# Fitting a minibinder to the helices of a ubiquitin-like domain-containing protein

The binder covers a largely helical surface, where nonpolar side chains lie among charged and polar ones. This surface belongs to our target, a ubiquitin-like domain-containing protein from Eumetazoa.

Target sequence: MADEDAEDSTEFEGLSHSEAMSIFRKELSKVMQDPLLVGLPSEPTVEEITAQLALEHGLAIMVNVRQQDKMATILPVVVVQDATVLDLKKAIQRHITLKQTREGGATYISWKYVWRTFWLMFEGQKLSDDHKSLKEYGISSRDEVTFAKRLKRK

Starting minibinder, 80 residues: MEEEEEEEEYTEEEFEEELEELEEELEELEEKESRSEYLLKLLEALIEGYAFFARNANLKTAIRYIKIILKILKNYRKKR

Predicted structure:
Amino acid sequence: MADEDAEDSTEFEGLSHSEAMSIFRKELSKVMQDPLLVGLPSEPTVEEITAQLALEHGLAIMVNVRQQDKMATILPVVVVQDATVLDLKKAIQRHITLKQTREGGATYISWKYVWRTFWLMFEGQKLSDDHKSLKEYGISSRDEVTFAKRLKRK
Amino acid sequence: MEEEEEEEEYTEEEFEEELEELEEELEELEEKESRSEYLLKLLEALIEGYAFFARNANLKTAIRYIKIILKILKNYRKKR
Repeated sequence: MADEDAEDSTEFEGLSHSEAMSIFRKELSKVMQDPLLVGLPSEPTVEEITAQLALEHGLAIMVNVRQQDKMATILPVVVVQDATVLDLKKAIQRHITLKQTREGGATYISWKYVWRTFWLMFEGQKLSDDHKSLKEYGISSRDEVTFAKRLKRK
Repeated sequence: MEEEEEEEEYTEEEFEEELEELEEELEELEEKESRSEYLLKLLEALIEGYAFFARNANLKTAIRYIKIILKILKNYRKKR
């Protein structure tokens, strides 16, 4: 193998922007083939990678959020260790929006309507205080949170 | 307060500083022998660089980024 001193440095001179970007795509594809990355989507976002890093560093937890759809889909939502209920709600919104974009579905969701209509629930508890931490509700990594319709007494 | 919407156009110096920080972080991850974290950080850098240069035509900066990433990848593959 040639050493790195001269020929590697000059090998890229004269490349167009398009050619340089092709090299980036090629190297990205090679990295994505590593078996340690099998759990990531094929085109992960920076946010998804950063979340995975935070999980591995113990700086984040993963909350399993069960959707209210017929399939009862489980969303693995990542939040920081000291996340509040509001932080979880925002993370759910980002996760669902990204999932819809990848599946080619409609992108409009009225999150104001969603949060006005549903409680997030953990073990029978309503997560009613947006500023309270998930830890204060007893929520740990890999715990399941669900949606429940708010009961109106009028 | 008037704010000029600052376009995300890196100076060459700012970009070099970010790459140096990446190399230092990767060296720390190698010392901890955390292969998955190393690989995730490298993937993050590739995706950010790809997205940045898809939006910008600064060829000199793109080539420098590629050289550094290829150096890092060579080191990673030697350890496999």

Nothing here is measured: all structures and binding effects are computational predictions.

The binder presents its second and third helices to the target. Each mutant is built on the running best, initially the starting design, and compared with it. Mutations are always in the binder, and target residues are labelled as such.

## 1. L43N and L70V

For the binder carrying L43N and L70V, predicted association with the target is disfavored relative to the running best. L43, on helix 2, normally rests against target V31, M32 and I49, while L70, on helix 3, meets target F12 and E27. The mutant cannot be placed reliably, so its contacts are unknown. A polar asparagine plausibly suits that oily patch poorly, but the mutations are not separated.

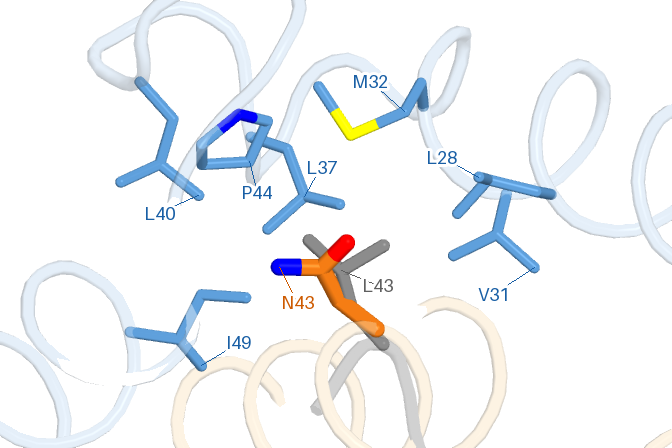
L43N laid onto the earlier pose near target V31, M32 and I49, with the old side chain gray, the new one orange and target residues blue. Dashes in these pictures mark polar contacts in a single prediction; the text goes by what most predictions agree on, which may be fewer bonds.

## 2. S36K and L43I

Grafting S36K and L43I onto the running best improves its predicted grip on the target. On helix 2, lysine replaces the serine's hydrogen bond to target E56 with a salt bridge. Isoleucine keeps the leucine's nonpolar partners and adds target L37. Either could outweigh the loss of the salt bridge between binder R35 and target D34. Both mutations are carried forward.

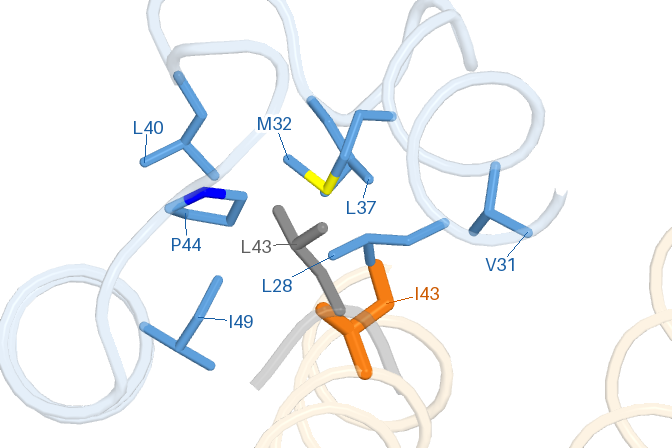
L43I among target V31, M32, L37 and I49.

## 3. E37V

With E37V, the binder is predicted to be about as tight as the running best. This helix 2 glutamate touches target E56 and hydrogen-bonds to target H57. Valine gives up that bond and leans against target L53 and E56, apparently an even trade. E37 stays.

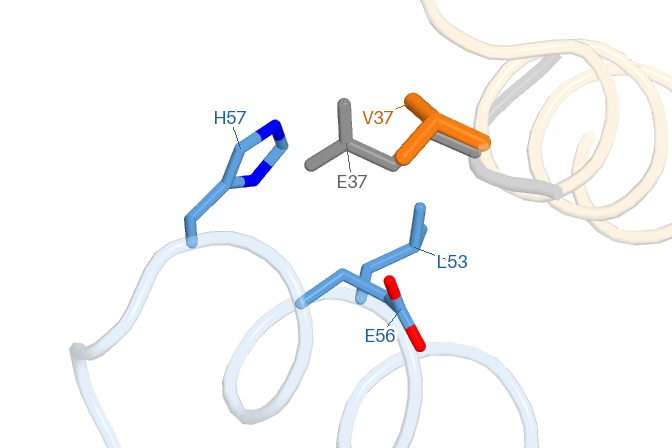
E37V beside target L53, E56 and H57.

## 4. I43E and R77V

With I43E and R77V, predicted association is strongly disfavored relative to the running best. No dependable pose emerges. I43 sits among target V31, M32, L37 and I49, where burying a carboxylate should be costly. However, R77 on helix 3, which only grazes target V31 and D34 in the running best, changes too and may share the blame.

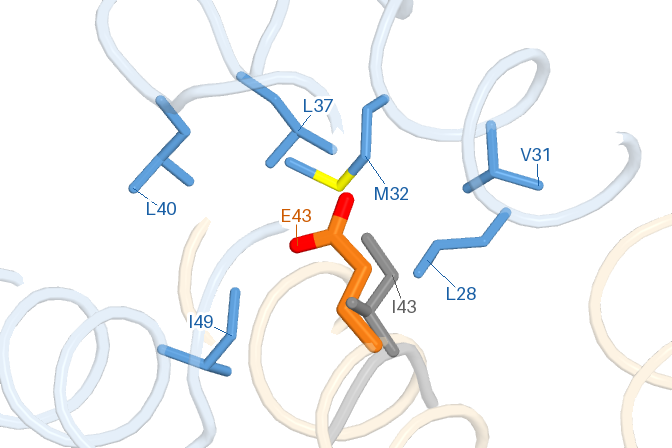
I43E laid onto the earlier pose, near target V31, M32, L37 and I49.

## 5. L70V and K71R

Adding L70V and K71R tightens the modelled grip. The binder shifts, and where L70 touched target E27, the smaller valine nestles against target F12, I23 and F24. Neither lysine nor arginine at neighboring position 71 holds a steady contact, while binder R35 regains its salt bridge to target D34.

Both mutations are kept, though neither can take sole credit. Valine's acceptance here strengthens the suspicion against L43N in mutant 1.

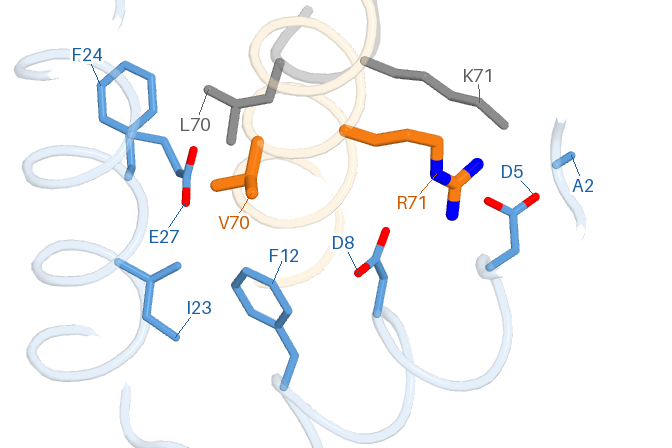
L70V and K71R, with target D5, D8, F12, I23, F24 and E27.

## 6. E44Q and K67F

E44Q and K67F give a binder predicted to be looser than the running best. On helix 2, glutamine preserves the hydrogen bond to target T50. On helix 3, phenylalanine lies against target F12, as lysine did. These contacts do not explain the decline, although each mutation removes a charge and binder R35 loses its salt bridge to target D34.

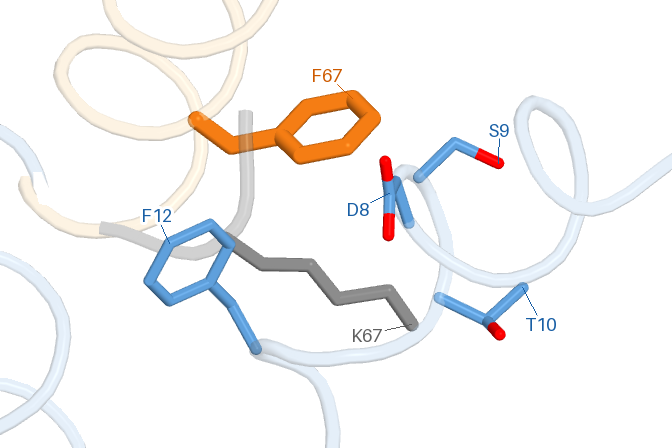
K67F near target D8, S9, T10 and F12.

## 7. K41R and V70P

For the binder carrying K41R and V70P, computed association is much less favorable. Arginine keeps the lysine's contact from helix 2 to target L53. Proline loses the valine's hold on target F12, I23 and F24, and the pose moves. Proline lacks the backbone NH that a helix needs for hydrogen bonding, making it the likelier culprit.

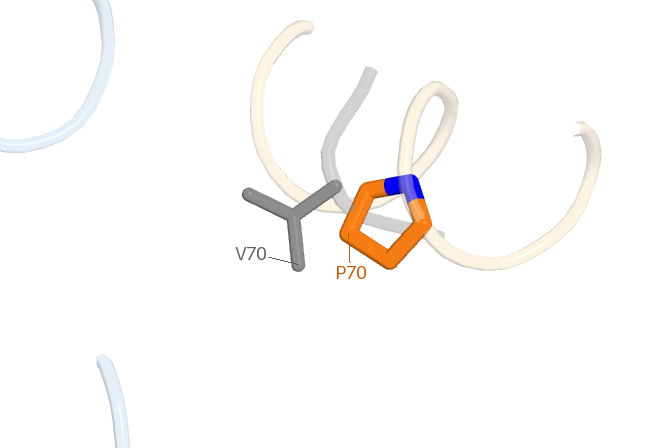
V70P with the old binder laid onto the new pose, where no target residue is close enough to draw.

## 8. R77N

Introducing R77N greatly loosens the predicted grip. In the current pose, R77 forms a salt bridge with target E27 and lies along target K30 and V31, despite sharing the lysine's charge. The short, neutral asparagine hardly reaches these residues. This isolated change suggests that length and positive charge both matter here.

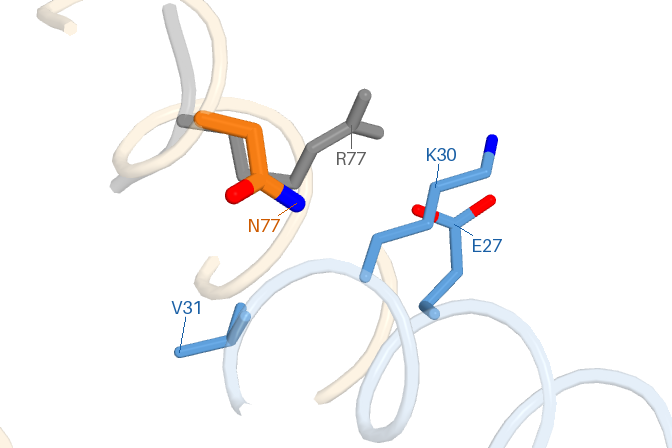
R77N facing target E27, K30 and V31.

## 9. E37G and I43F

The mutant with E37G and I43F is expected to bind more loosely than the running best. Glycine gives up the hydrogen bond to target H57 and tends to destabilize helices. Phenylalanine retains the isoleucine's contacts with target L28, M32 and I49 and adds target V31, L37 and P44. Broader contact need not mean a better fit: the ring may crowd the site, or the glycine may cost more than the ring gains.

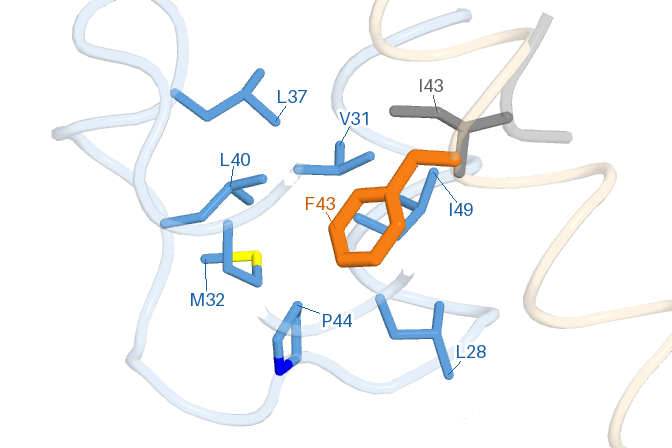
I43F among target L28, V31, M32, L37, P44 and I49.

## 10. K74L

With K74L, predicted association is heavily disfavored relative to the running best. From helix 3, K74 makes a salt bridge to target E11 and rests against target E27. Leucine finds no lasting partner. The natural inference is that this acidic stretch calls for a long, positive side chain.

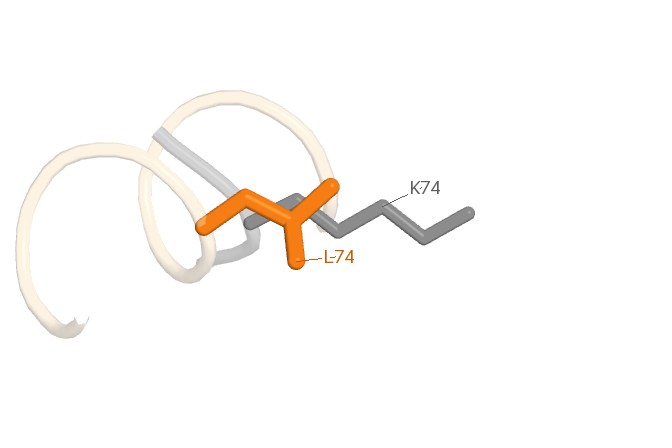
K74L with the old binder laid onto the new pose, and no target residue near enough to show.

## 11. R35N and K74R

Grafting R35N and K74R onto the running best leaves its predicted grip essentially unchanged. On helix 2, asparagine loses the salt bridge to target D34 and merely brushes target L36. Arginine at 74 keeps the bridge to target E11 and adds one to target E27. Loss and gain may cancel, or both may be small. Neither mutation is kept.

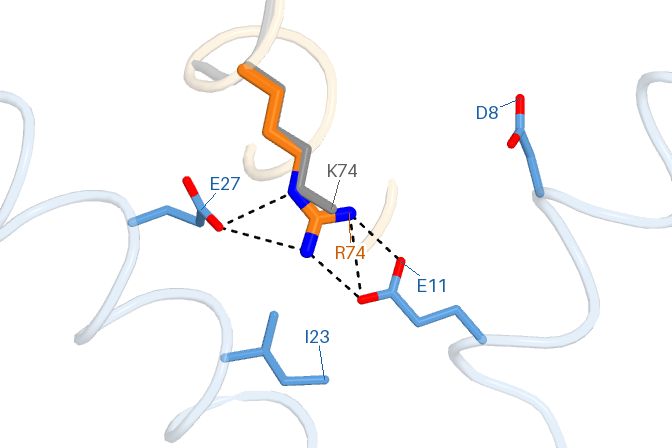
K74R near target D8, E11, I23 and E27.

## 12. F53L and I69M

F53L and I69M yield a binder predicted to be tighter than the running best. By now F53, on helix 2, has no steady target contact. With leucine there, the position touches target M21 and makes a backbone hydrogen bond to target H17. Methionine, on helix 3, meets target F24 as isoleucine did. The smaller residue at 53 may let the helix settle, though the pair is not separated. Both are carried forward.

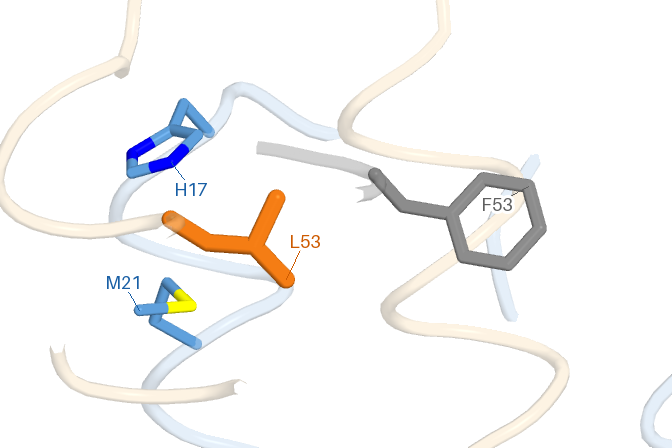
F53L beside target H17 and M21, with the old binder laid onto the new pose.

## 13. I47L

For the binder carrying I47L, computed association is favored over the running best. Both isomers reach from helix 2 to target L28, P44 and V46, so the contacts offer little explanation. Leucine branches farther from the backbone, which may suit the pocket and generally suits helices. I47L joins the running best.

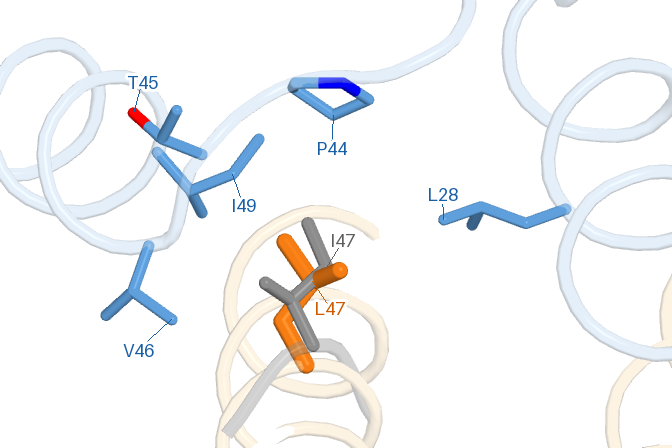
I47L beside target L28, P44 and V46.

## 14. L59Y and Y76F

Adding L59Y and Y76F sharply weakens the modelled grip. Both lie on helix 3. L59 has no steady partner, whereas tyrosine touches target S16 and H17 and hydrogen-bonds to the backbone of target L15. Phenylalanine at 76 still meets target V31 but lacks the hydroxyl that bonded to target D34. Binder Y50 also loses its hydrogen bond to target R25. These losses may dominate, though the bulkier residue at 59 could contribute.

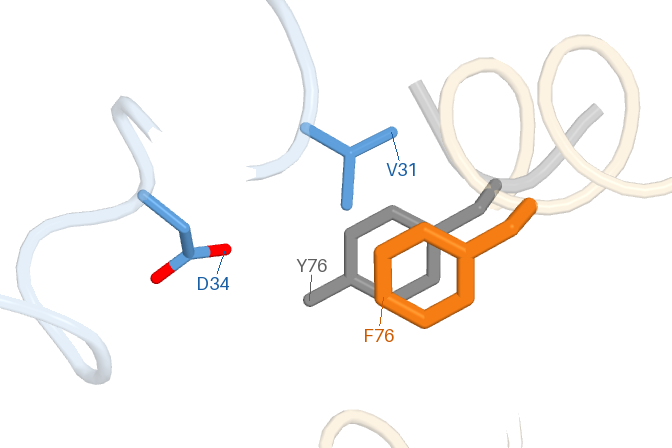
Y76F next to target V31 and D34.

## 15. L47K and L53V

With L47K and L53V, the binder is predicted to be far looser than the running best. Lysine trades the leucine's nonpolar contacts with target L28, P44 and V46 for a touch on target I49 and a hydrogen bond to the backbone of target P44. Valine preserves the interactions with target H17 and M21. Putting a charge in the oily pocket at 47 is the more probable cause.

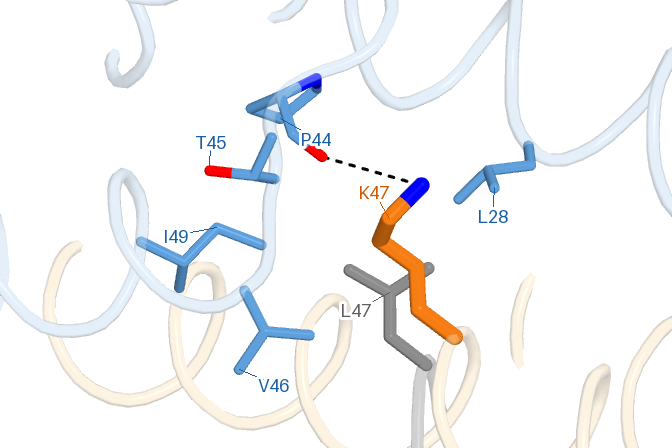
L47K near target L28, P44, V46 and I49.

## 16. I66P

With I66P, predicted association is strongly disfavored relative to the running best. Proline touches target A20 and M21, just as isoleucine does, so the partners do not account for the result. The cost probably lies in the binder itself, where proline would strain helix 3.

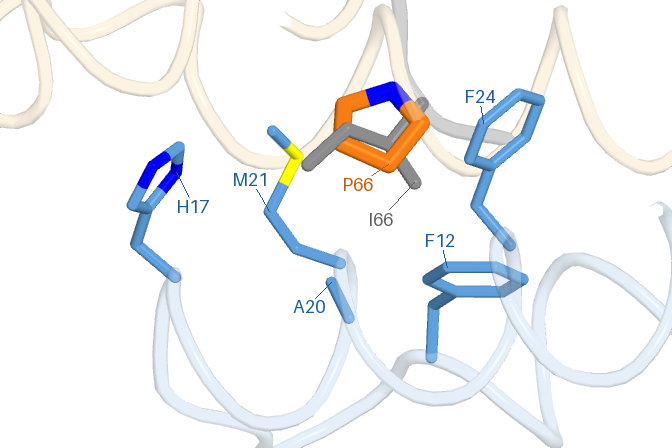
I66P with target F12, H17, A20, M21 and F24.

## 17. A51D

Grafting A51D onto the running best loosens its predicted grip. This helix 2 alanine has no steady target contact, and aspartate only skims target V46. Nearby, binder L47 loses contact with target L28. Aspartate is a poor helix former and may unsettle its neighbors, so A51 stays.

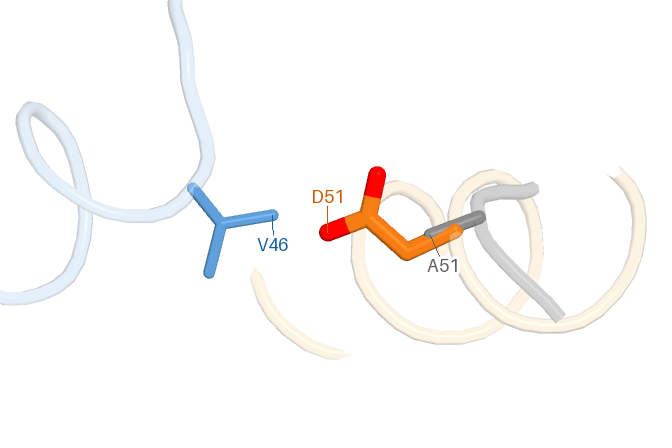
A51D near target V46.

## What this target wants from a binder

The overall best is mutant 13, which carries S36K, L43I, I47L, F53L, I69M, L70V and K71R. It is predicted to bind far better than the starting design, with a confidently modelled interface.

Final sequence: MEEEEEEEEYTEEEFEEELEELEEELEELEEKESRKEYLLKLIEALLEGYAFLARNANLKTAIRYIKIMVRILKNYRKKR

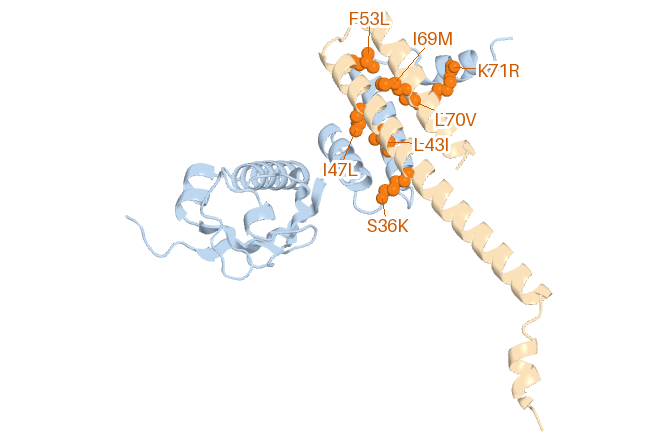
The final complex, with the target pale blue, the binder pale orange and side chains that differ from the start as orange spheres.

The predictions favor an aliphatic core. Binder I43 and L47 cover the patch formed by target L28, M32, P44, V46 and I49, while binder I66, M69 and V70 cover target F12, A20, M21, I23 and F24. Binder L53 meets target H17 and M21. Of the adopted mutations, only I47L is supported in isolation.

Around that core, they favor long, positive side chains. Binder K74 and R77 have the clearest support, with arginine apparently acceptable at 74, although R77 no longer forms its salt bridge in the final model. Binder K36 pairs with target E56, and binder R71 now reaches target D5 and D8. The hydrogen bonds from binder Y50 to target R25 and from binder Y76 to target D34 also look worth preserving.

The predictions argue against polar or charged residues at binder positions 43 and 47, proline within helix 3, aspartate at 51, and shorter, neutral replacements at 74 and 77.